Shaping a minibinder against the ISCpe2 transposase

The surface this binder covered on ISCpe2, an OrfB transposase from Bacillota, was made largely of β-strands, bordered by helices and loops. It offered backbone edges for hydrogen bonding and hydrophobic patches set among lysines and arginines. The 63-residue minibinder met it with two helices and two strands.

Target sequence: MQVNKAYKFRIYPNKKQIELINKTIGCSRFVFNFFLGKQKEKDAYWYIVEEMVQNGQLPINNWRGQFLNKYETLKSLPELKKHYSFLKEVDSIALQKSVENLADSCGRYYKKQNKQPLFKSKKNRVQSYTTKQTNGNIAVMNNYIKLPKLGHVRFRKVVK

Starting binder: ETVEELFDRLAKELPDELSDEGLEEIESALDEAAKGNPNVPVEVRTAIDEDGNEVATVLVQIQ

Here is the predicted structure of the unmutated complex.
């Protein structure tokens, strides 16, 4: 992805907004770790199958070291939310981005470009979630940024 | 480099400053993305500052 410019600025969420930000971070972490766990289970299974094929215990198969399919995993989010209803409380695009980030990381791992993705921890000094603009759900006006589920969050410009 | 990796690098490199010019560019990019144009990823971060206060920041990538 090519980035022409980027901006960073401090925001001043109220108490309810910061609680929802932290919940969104936790949900994004949960989704990432849930599917990473599924990927690791699948990898372990295929190591066993591969050994059995090499030993002549199973016929040759065409299922080899597949990383998470981004599309199929995104399609499973609605069912995941039914099982873990707290996921419905937060920005759904943040959950989608969490899946996309995992799938991209897994893809790079299978291409030998990165190490295997690590489980995300709530003990890290910096916590974050990623979202994106769709259908007007993010806007900036004067001293506020509108963010999904958060409403208008205050920020301050630097006057020059 | 993934979107997440880029945000991690940008968070270290960028100042916590948003000028009127930067605001206008963000507004324009968000308006175009709302019409189905280029992706505008947004990251929300929290961290604990030196005084123990929770600080929140936003990062925006514009293509």
């Amino acid at each position: 992805m090519q980035v022409n410019k980027a901006y960073k600025f401090r925001i001043y969420p109220n108490k309810k907004q910061i609680e929802l930000i932290n919940k969104t971070i936790g949900c994004s972490r949960f989704v990432f770790n849930f599917f990473l766990g599924k990927q690791k289970e699948k990898d372990a299974y295929w190591y066993i199958v591969e050994e059995m094929v090499q030993n002549g215990q199973l016929p040759i198969n065409n299922w080899r070291g597949q990383f998470l399919n981004k599309y199929e995993t995104l399609k499973s989010l609605p069912e995941l939310k039914k099982h873990y209803s707290f996921l419905k409380e937060v920005d759904s695009i943040a959950l989608q981005k969490s899946v996309e980030n995992l799938a991209d990381s897994c893809g790079r791992y299978y291409k030998k470009q990165n190490k295997q993705p690590l489980f995300k921890s709530k003990k890290n000094r910096v916590q974050s979630y990623t979202t994106k603009q769709t259908n007007g759900n993010i806007a900036v006006m004067n001293n506020y940024i509108k963010l999904p589920k958060l409403g208008h969050v205050r920020f301050r410009k630097v006057v020059k | 480099e993934t979107v997440e990796e880029l945000f991690d690098r940008l968070a270290k490199e960028l100042p916590d400053e948003l000028s009127d010019e930067g605001l206008e560019e963000i507004e324009s990019a968000l308006d175009e993305a709302a019409k189905g144009n280029p992706n505008v990823p947004v990251e929300v971060r929290t961290a604990i500052d030196e005084d123990g206060n929770e600080v929140a920041t936003v990062l925006v990538q514009i293509q």

All structures and binding outcomes here came from computation, and none was measured. Each round made substitutions in the current lead, meaning the best binder up to that point, and was judged against it.

1. Following Ala34→Gly, predicted affinity stayed about level with that of the starting design. Alanine, in the binder's second helix, only grazed target Gln133, Asn135 and Gly136, and glycine did the same. The methyl group apparently contributed little, and the starting design remained the lead.

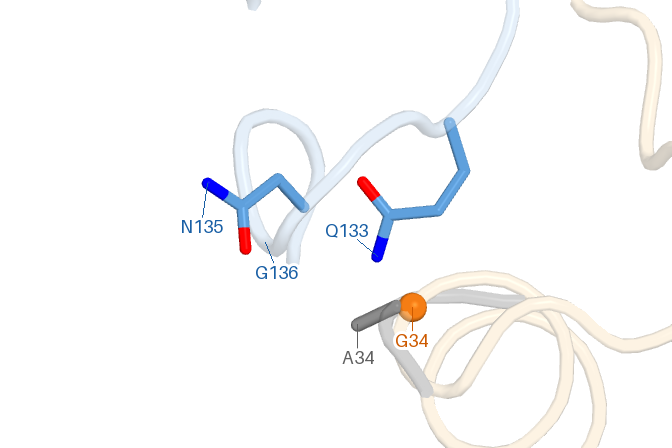
Ala34→Gly beside target Gln133, Asn135 and Gly136, with the old side chain gray, the new one orange and target residues blue. Dashes in these pictures mark polar contacts in a single prediction; the text follows the consensus of the predictions, so the two can differ.

2. All told, the Arg45→Tyr variant was predicted to bind much as before. Arginine, on the binder's first strand, lay against target Val126 and Ser128, while tyrosine kept only the Ser128 contact. Elsewhere, binder Glu4 traded a salt bridge with target Lys120 for one with Arg125. The substitution was not kept.

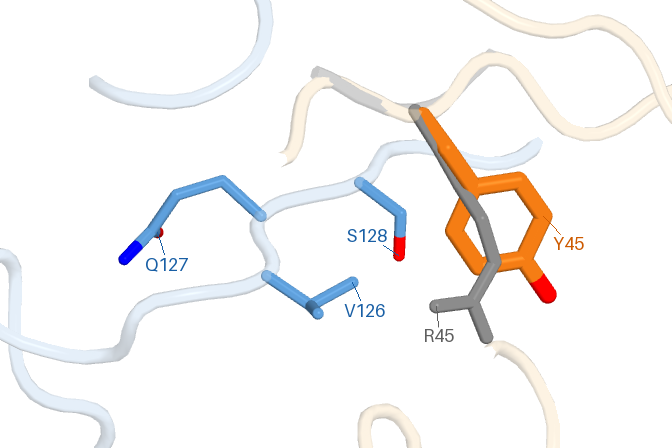
Arg45→Tyr with target Val126, Gln127 and Ser128.

3. Glu54→Tyr gave a binder expected to bind more strongly than the current lead. Glutamate, on the second strand, touched target Ile18 and hydrogen-bonded to Asn22. Tyrosine preserved both interactions, added packing against target Ile11, Pro13 and Ile21, and paired its backbone with Ile11 as the whole binder shifted. An aromatic ring with a polar tip probably suited this mostly hydrophobic patch better than a charge did. This became the lead.

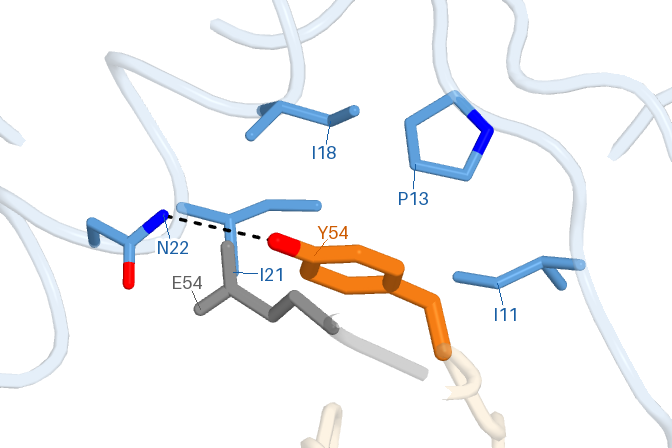
Glu54→Tyr among target Ile11, Pro13, Ile18, Ile21 and Asn22, with the old binder overlaid on the new pose.

4. The Thr46→Ile substitution was modelled as roughly neutral for binding. Threonine, on the first strand, already contacted target Ile21 and Tyr129. Isoleucine also reached target Ile11 and Leu147, but binder Ala56 lost its own contact with Ile11, perhaps offsetting the gain. The lead kept threonine.

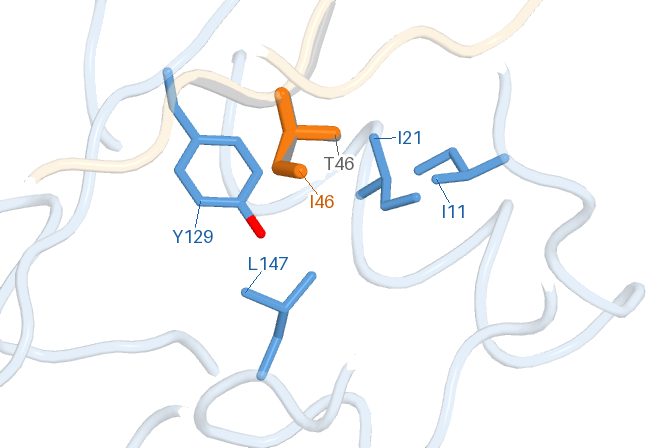
Thr46→Ile with target Ile11, Ile21, Tyr129 and Leu147.

5. Glu43→Ile with Tyr54→Glu brought a predicted loss in affinity. On the first strand, position 43 gave up target Lys97 and Lys132, including a salt bridge to Lys97, for contact with Thr130. Position 54 retreated to target Ile18 and Asn22, and the binder moved again. Undoing round 3 was a likely cost, though the effect of binder Ile43 was not isolated. Both substitutions were dropped.

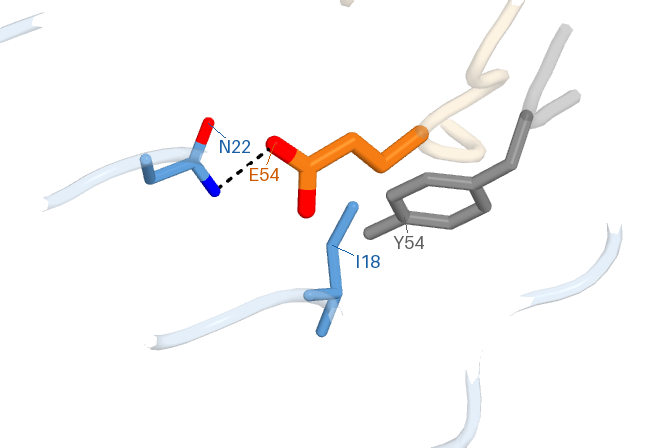
Tyr54→Glu near target Ile18 and Asn22, with the old binder overlaid on the new pose.

6. For Arg45→Ala, the computed verdict on binding was unfavorable. Arginine rested against target Ser128, whereas alanine merely brushed Tyr129 and Thr130, and polar contacts elsewhere were lost too. Since tyrosine had been tolerated, this position may have needed a side chain large enough to reach the target more than it needed a charge. Arginine stayed.

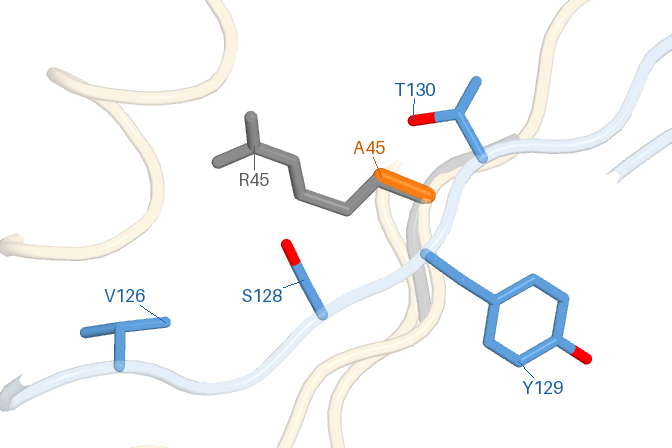
Arg45→Ala with target Val126, Ser128, Tyr129 and Thr130.

7. After Ile48→Ser, predicted affinity was essentially maintained. This first-strand residue lost its packing against target Ile25 but retained its backbone hydrogen bond to Gln127, suggesting that the side-chain contact was dispensable. The lead was unchanged.

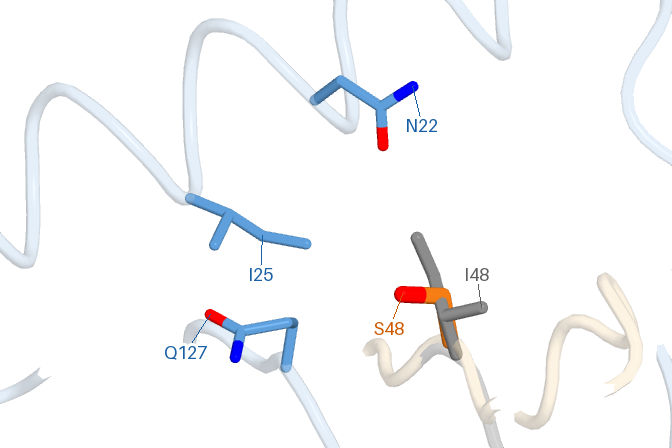
Ile48→Ser with target Asn22, Ile25 and Gln127.

8. Overall, the variant carrying Val44→Gln and Arg45→Leu was predicted to bind more weakly. Glutamine kept valine's backbone bond to target Thr131 and its contacts with Ile138 and Leu147, while leucine kept target Ser128 and added Thr130. Placing a polar amide against hydrophobic side chains may have been costly, but neither first-strand substitution was tested alone. The pair was discarded.

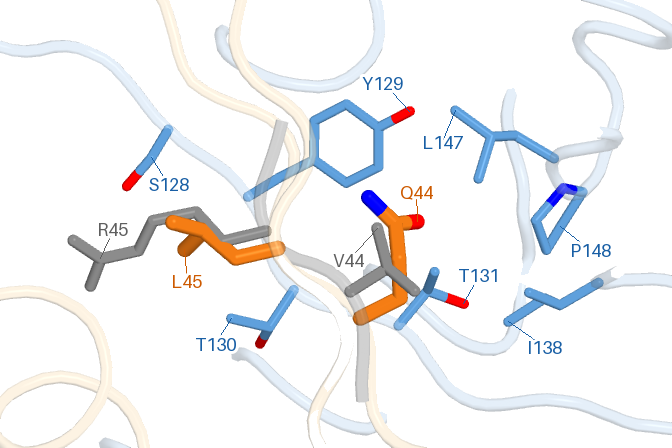
Val44→Gln and Arg45→Leu with target Ser128, Thr130, Thr131, Ile138 and Leu147.

9. With Asn53→Tyr, the binder was expected to bind about as strongly as the current lead. Asparagine, on the second strand, both touched and hydrogen-bonded to target Arg10. Tyrosine kept the contact without the bond, at no evident cost, and was not adopted.

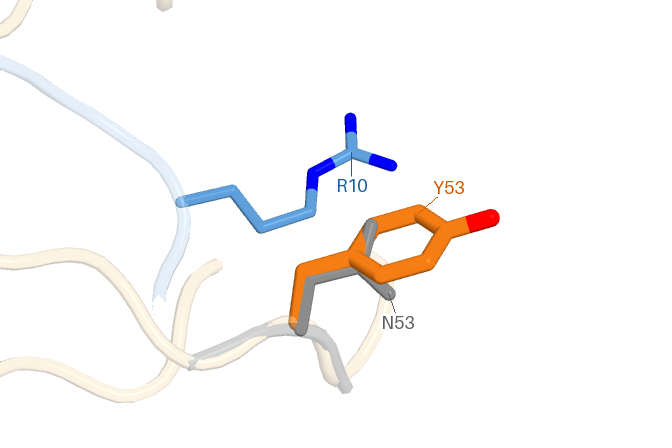
Asn53→Tyr beside target Arg10.

10. Together, Asp16→Trp and Gly22→Phe were modelled as destabilizing for binding. In the loop between the binder's helices, tryptophan replaced a salt bridge to target Lys8 with packing along Lys8, Phe9 and Arg10. In the second helix, phenylalanine met target Tyr7 and Phe9, where glycine had scarcely reached Tyr7. Binder Leu18 lost its contact with that tyrosine, so the added bulk may have displaced existing packing. Neither substitution could be singled out, and neither was kept.

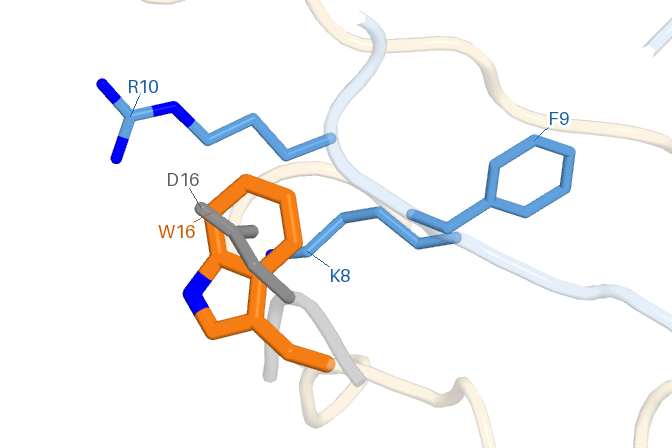
Asp16→Trp with target Lys8, Phe9 and Arg10.

11. Asn53→Glu produced no real change in predicted affinity. A salt bridge to target Arg10 replaced the hydrogen bond, and binder Asp16 also paired with that arginine. Surface charge pairs often barely repay the cost of shedding water, which might explain the result. Asparagine remained.

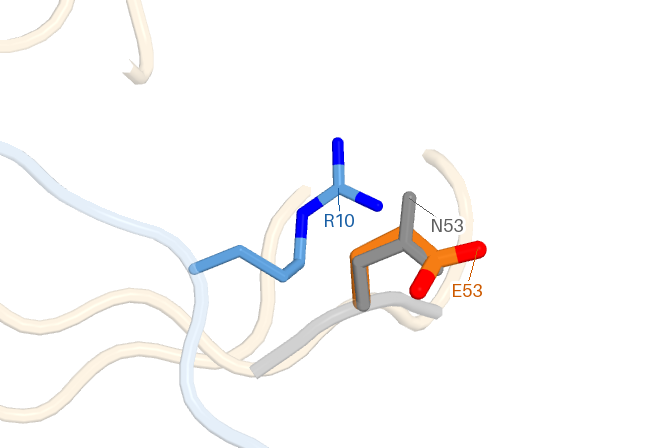
Asn53→Glu beside target Arg10.

12. For Glu43→Phe with Thr46→Ile, the computed binding verdict was favorable. Phenylalanine lost the salt bridge to target Lys97 but still lay against Lys97 and Lys132, whose long hydrocarbon stems can support a ring. Isoleucine again added target Ile11 and Leu147 to threonine's contacts. Because Thr46→Ile alone had been neutral, the gain probably depended on binder Phe43, by itself or in concert with Ile46. Both were carried forward.

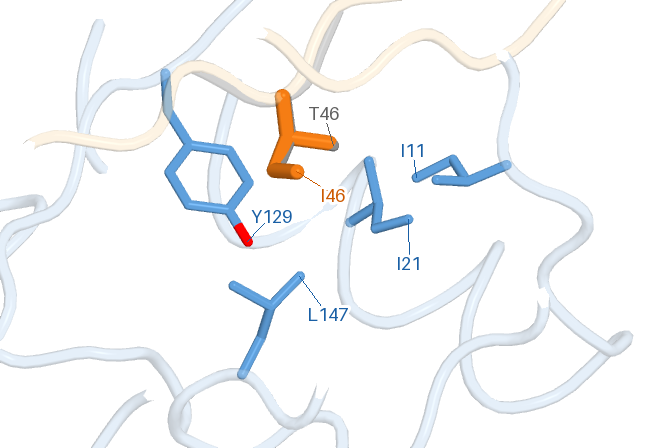
Thr46→Ile among target Ile11, Ile21, Tyr129 and Leu147.

13. Following Glu27→Tyr and Leu30→Asn, predicted affinity fell sharply. In the second helix, leucine had nestled against target Gln133, Ile138, Ala139 and Val140. Asparagine lost Gln133 and Ile138, although it hydrogen-bonded to the Val140 backbone. Tyrosine kept glutamate's contact with target Val140 and added Met141. Losing leucine's hydrophobic packing was a plausible cause, but the paired change left that unproven. The lead stood.

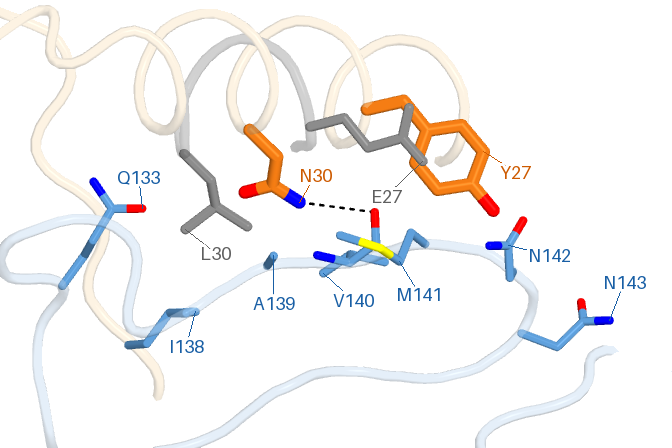
Leu30→Asn and Glu27→Tyr with target Gln133, Ile138, Ala139, Val140 and Met141.

14. On balance, the Gly22→Ala variant was predicted to bind more strongly. The new methyl group settled against target Tyr7, which glycine had hardly touched. Nearby contacts rearranged, with binder Leu10 and Glu13 gaining backbone hydrogen bonds to target Lys8 as binder Asp16 lost its salt bridge. Alanine also favors helices more than glycine does, so it may have steadied the second helix while filling a small gap. This became the lead.

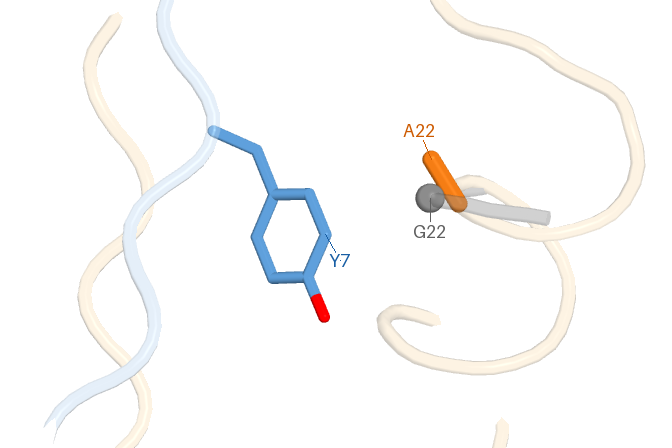
Gly22→Ala beside target Tyr7.

15. Val42→Ala gave a binder expected to bind more weakly than the current lead. Both residues made the same first-strand backbone bond to target Gln133, so the local contacts did not explain the drop. Farther away, binder Leu10, Ala11 and Glu13 lost their hydrogen bonds to target Lys8. Valine was retained.

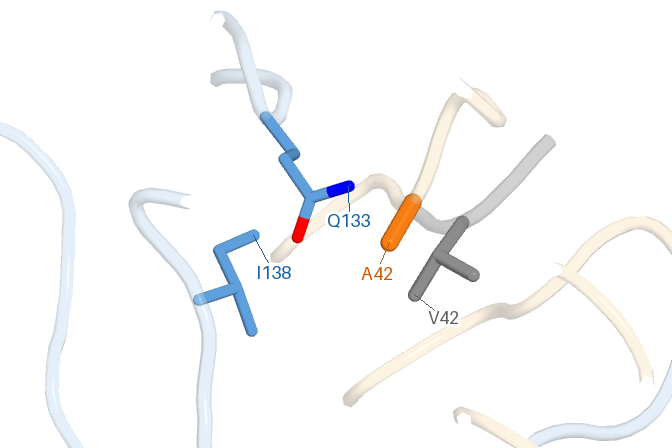
Val42→Ala with target Gln133 and Ile138.

16. Leu6→Ser combined with Pro15→Tyr was modelled as about neutral for binding. In the first helix, serine gave up leucine's contact with target Asn4 and found no lasting partner. In the loop, tyrosine exchanged proline's packing against target Lys8 and Phe9 for backbone bonds to Lys8 and Arg10. Gains and losses may have cancelled, and the lead stayed as it was.

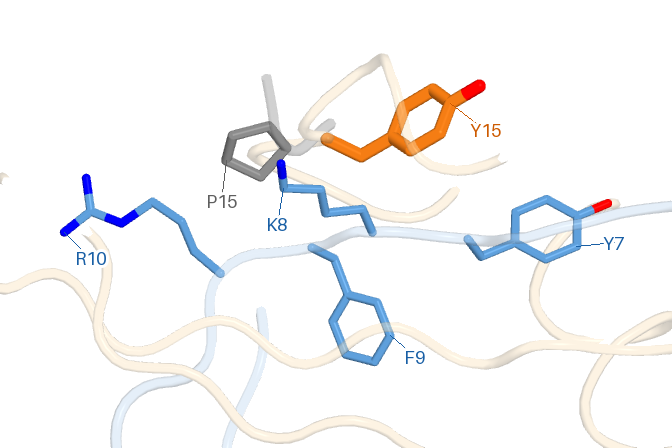
Pro15→Tyr with target Tyr7, Lys8, Phe9 and Arg10.

17. Leu23→Glu led to a loss in predicted affinity. Leucine, in the second helix, leaned on target Phe155 and Lys157. Glutamate kept both, reached Val140 and formed a salt bridge with Lys157. That bridge probably failed to pay for putting a charge beside hydrophobic residues. Leucine stayed.

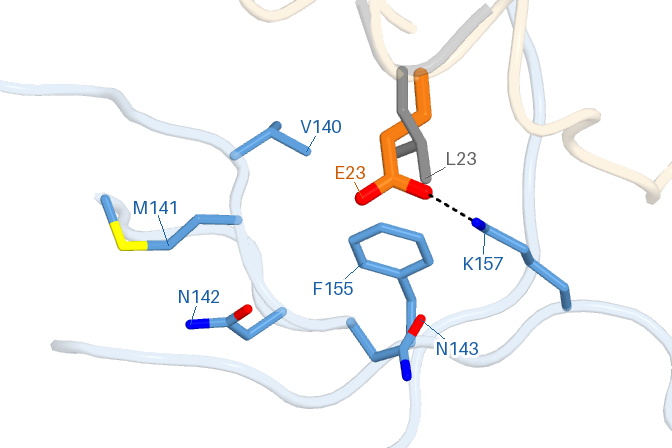
Leu23→Glu with target Val140, Phe155 and Lys157.

18. For Ile26→Tyr, the computed verdict on binding was strongly unfavorable. Isoleucine, also in the second helix, fitted against target Tyr7 and Val140. Tyrosine additionally reached Phe9, while binder Leu10, Glu13 and Pro15 lost interactions with target Lys8. The ring was probably too large for the space, and the substitution was rejected.

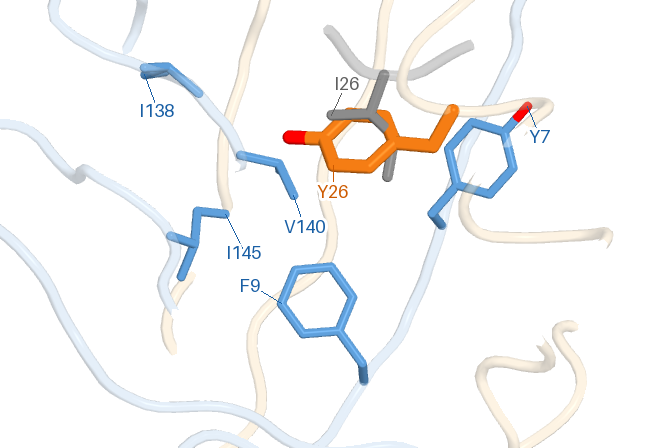
Ile26→Tyr with target Tyr7, Phe9, Ile138, Val140 and Ile145.

The best design overall emerged from round 14 and carried Gly22→Ala, Glu43→Phe, Thr46→Ile and Glu54→Tyr. It was predicted to bind far better than the starting design, and its interface was modelled with confidence.

Final binder: ETVEELFDRLAKELPDELSDEALEEIESALDEAAKGNPNVPVFVRIAIDEDGNYVATVLVQIQ

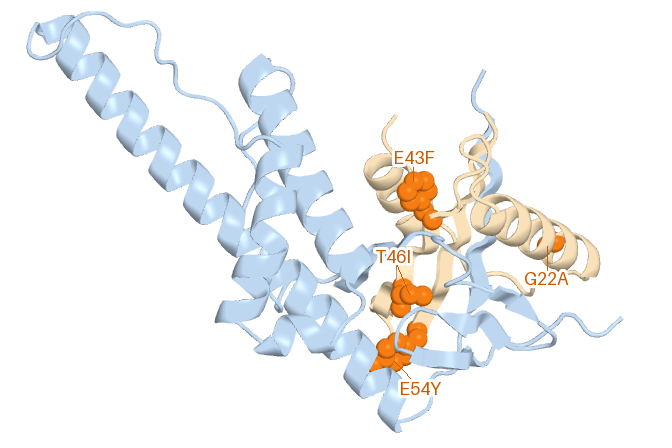
The final complex, with the target pale blue, the binder pale orange and side chains that differ from the start shown as orange spheres.

The predictions favored a binder whose strands paired with the target's backbone, the first along target residues 127 to 133 and the second along residues 3 to 11. On those binder strands, they favored tyrosine at 54 for the hydrophobic patch around target Ile11 and Ile21, and phenylalanine at 43 against the target's lysines, accompanied by isoleucine at 46. They also supported keeping valine at 42, a large side chain at 45 and, less certainly, a hydrophobic residue at 44.

In the binder's second helix, the predictions favored closely fitting nonpolar side chains: alanine at 22 and isoleucine at 26 against target Tyr7, leucine at 23, and probably leucine at 30. Binder positions 34, 48 and 53 tolerated the substitutions tried. The changes to avoid were a negative charge at 23, a bulky ring at 26, and trimming 42 or 45 to alanine. Despite the target's many positive charges, adding salt bridges from position 23 or 53 did not improve predicted binding, whereas every gain involved a more hydrophobic side chain that appeared to fit its site.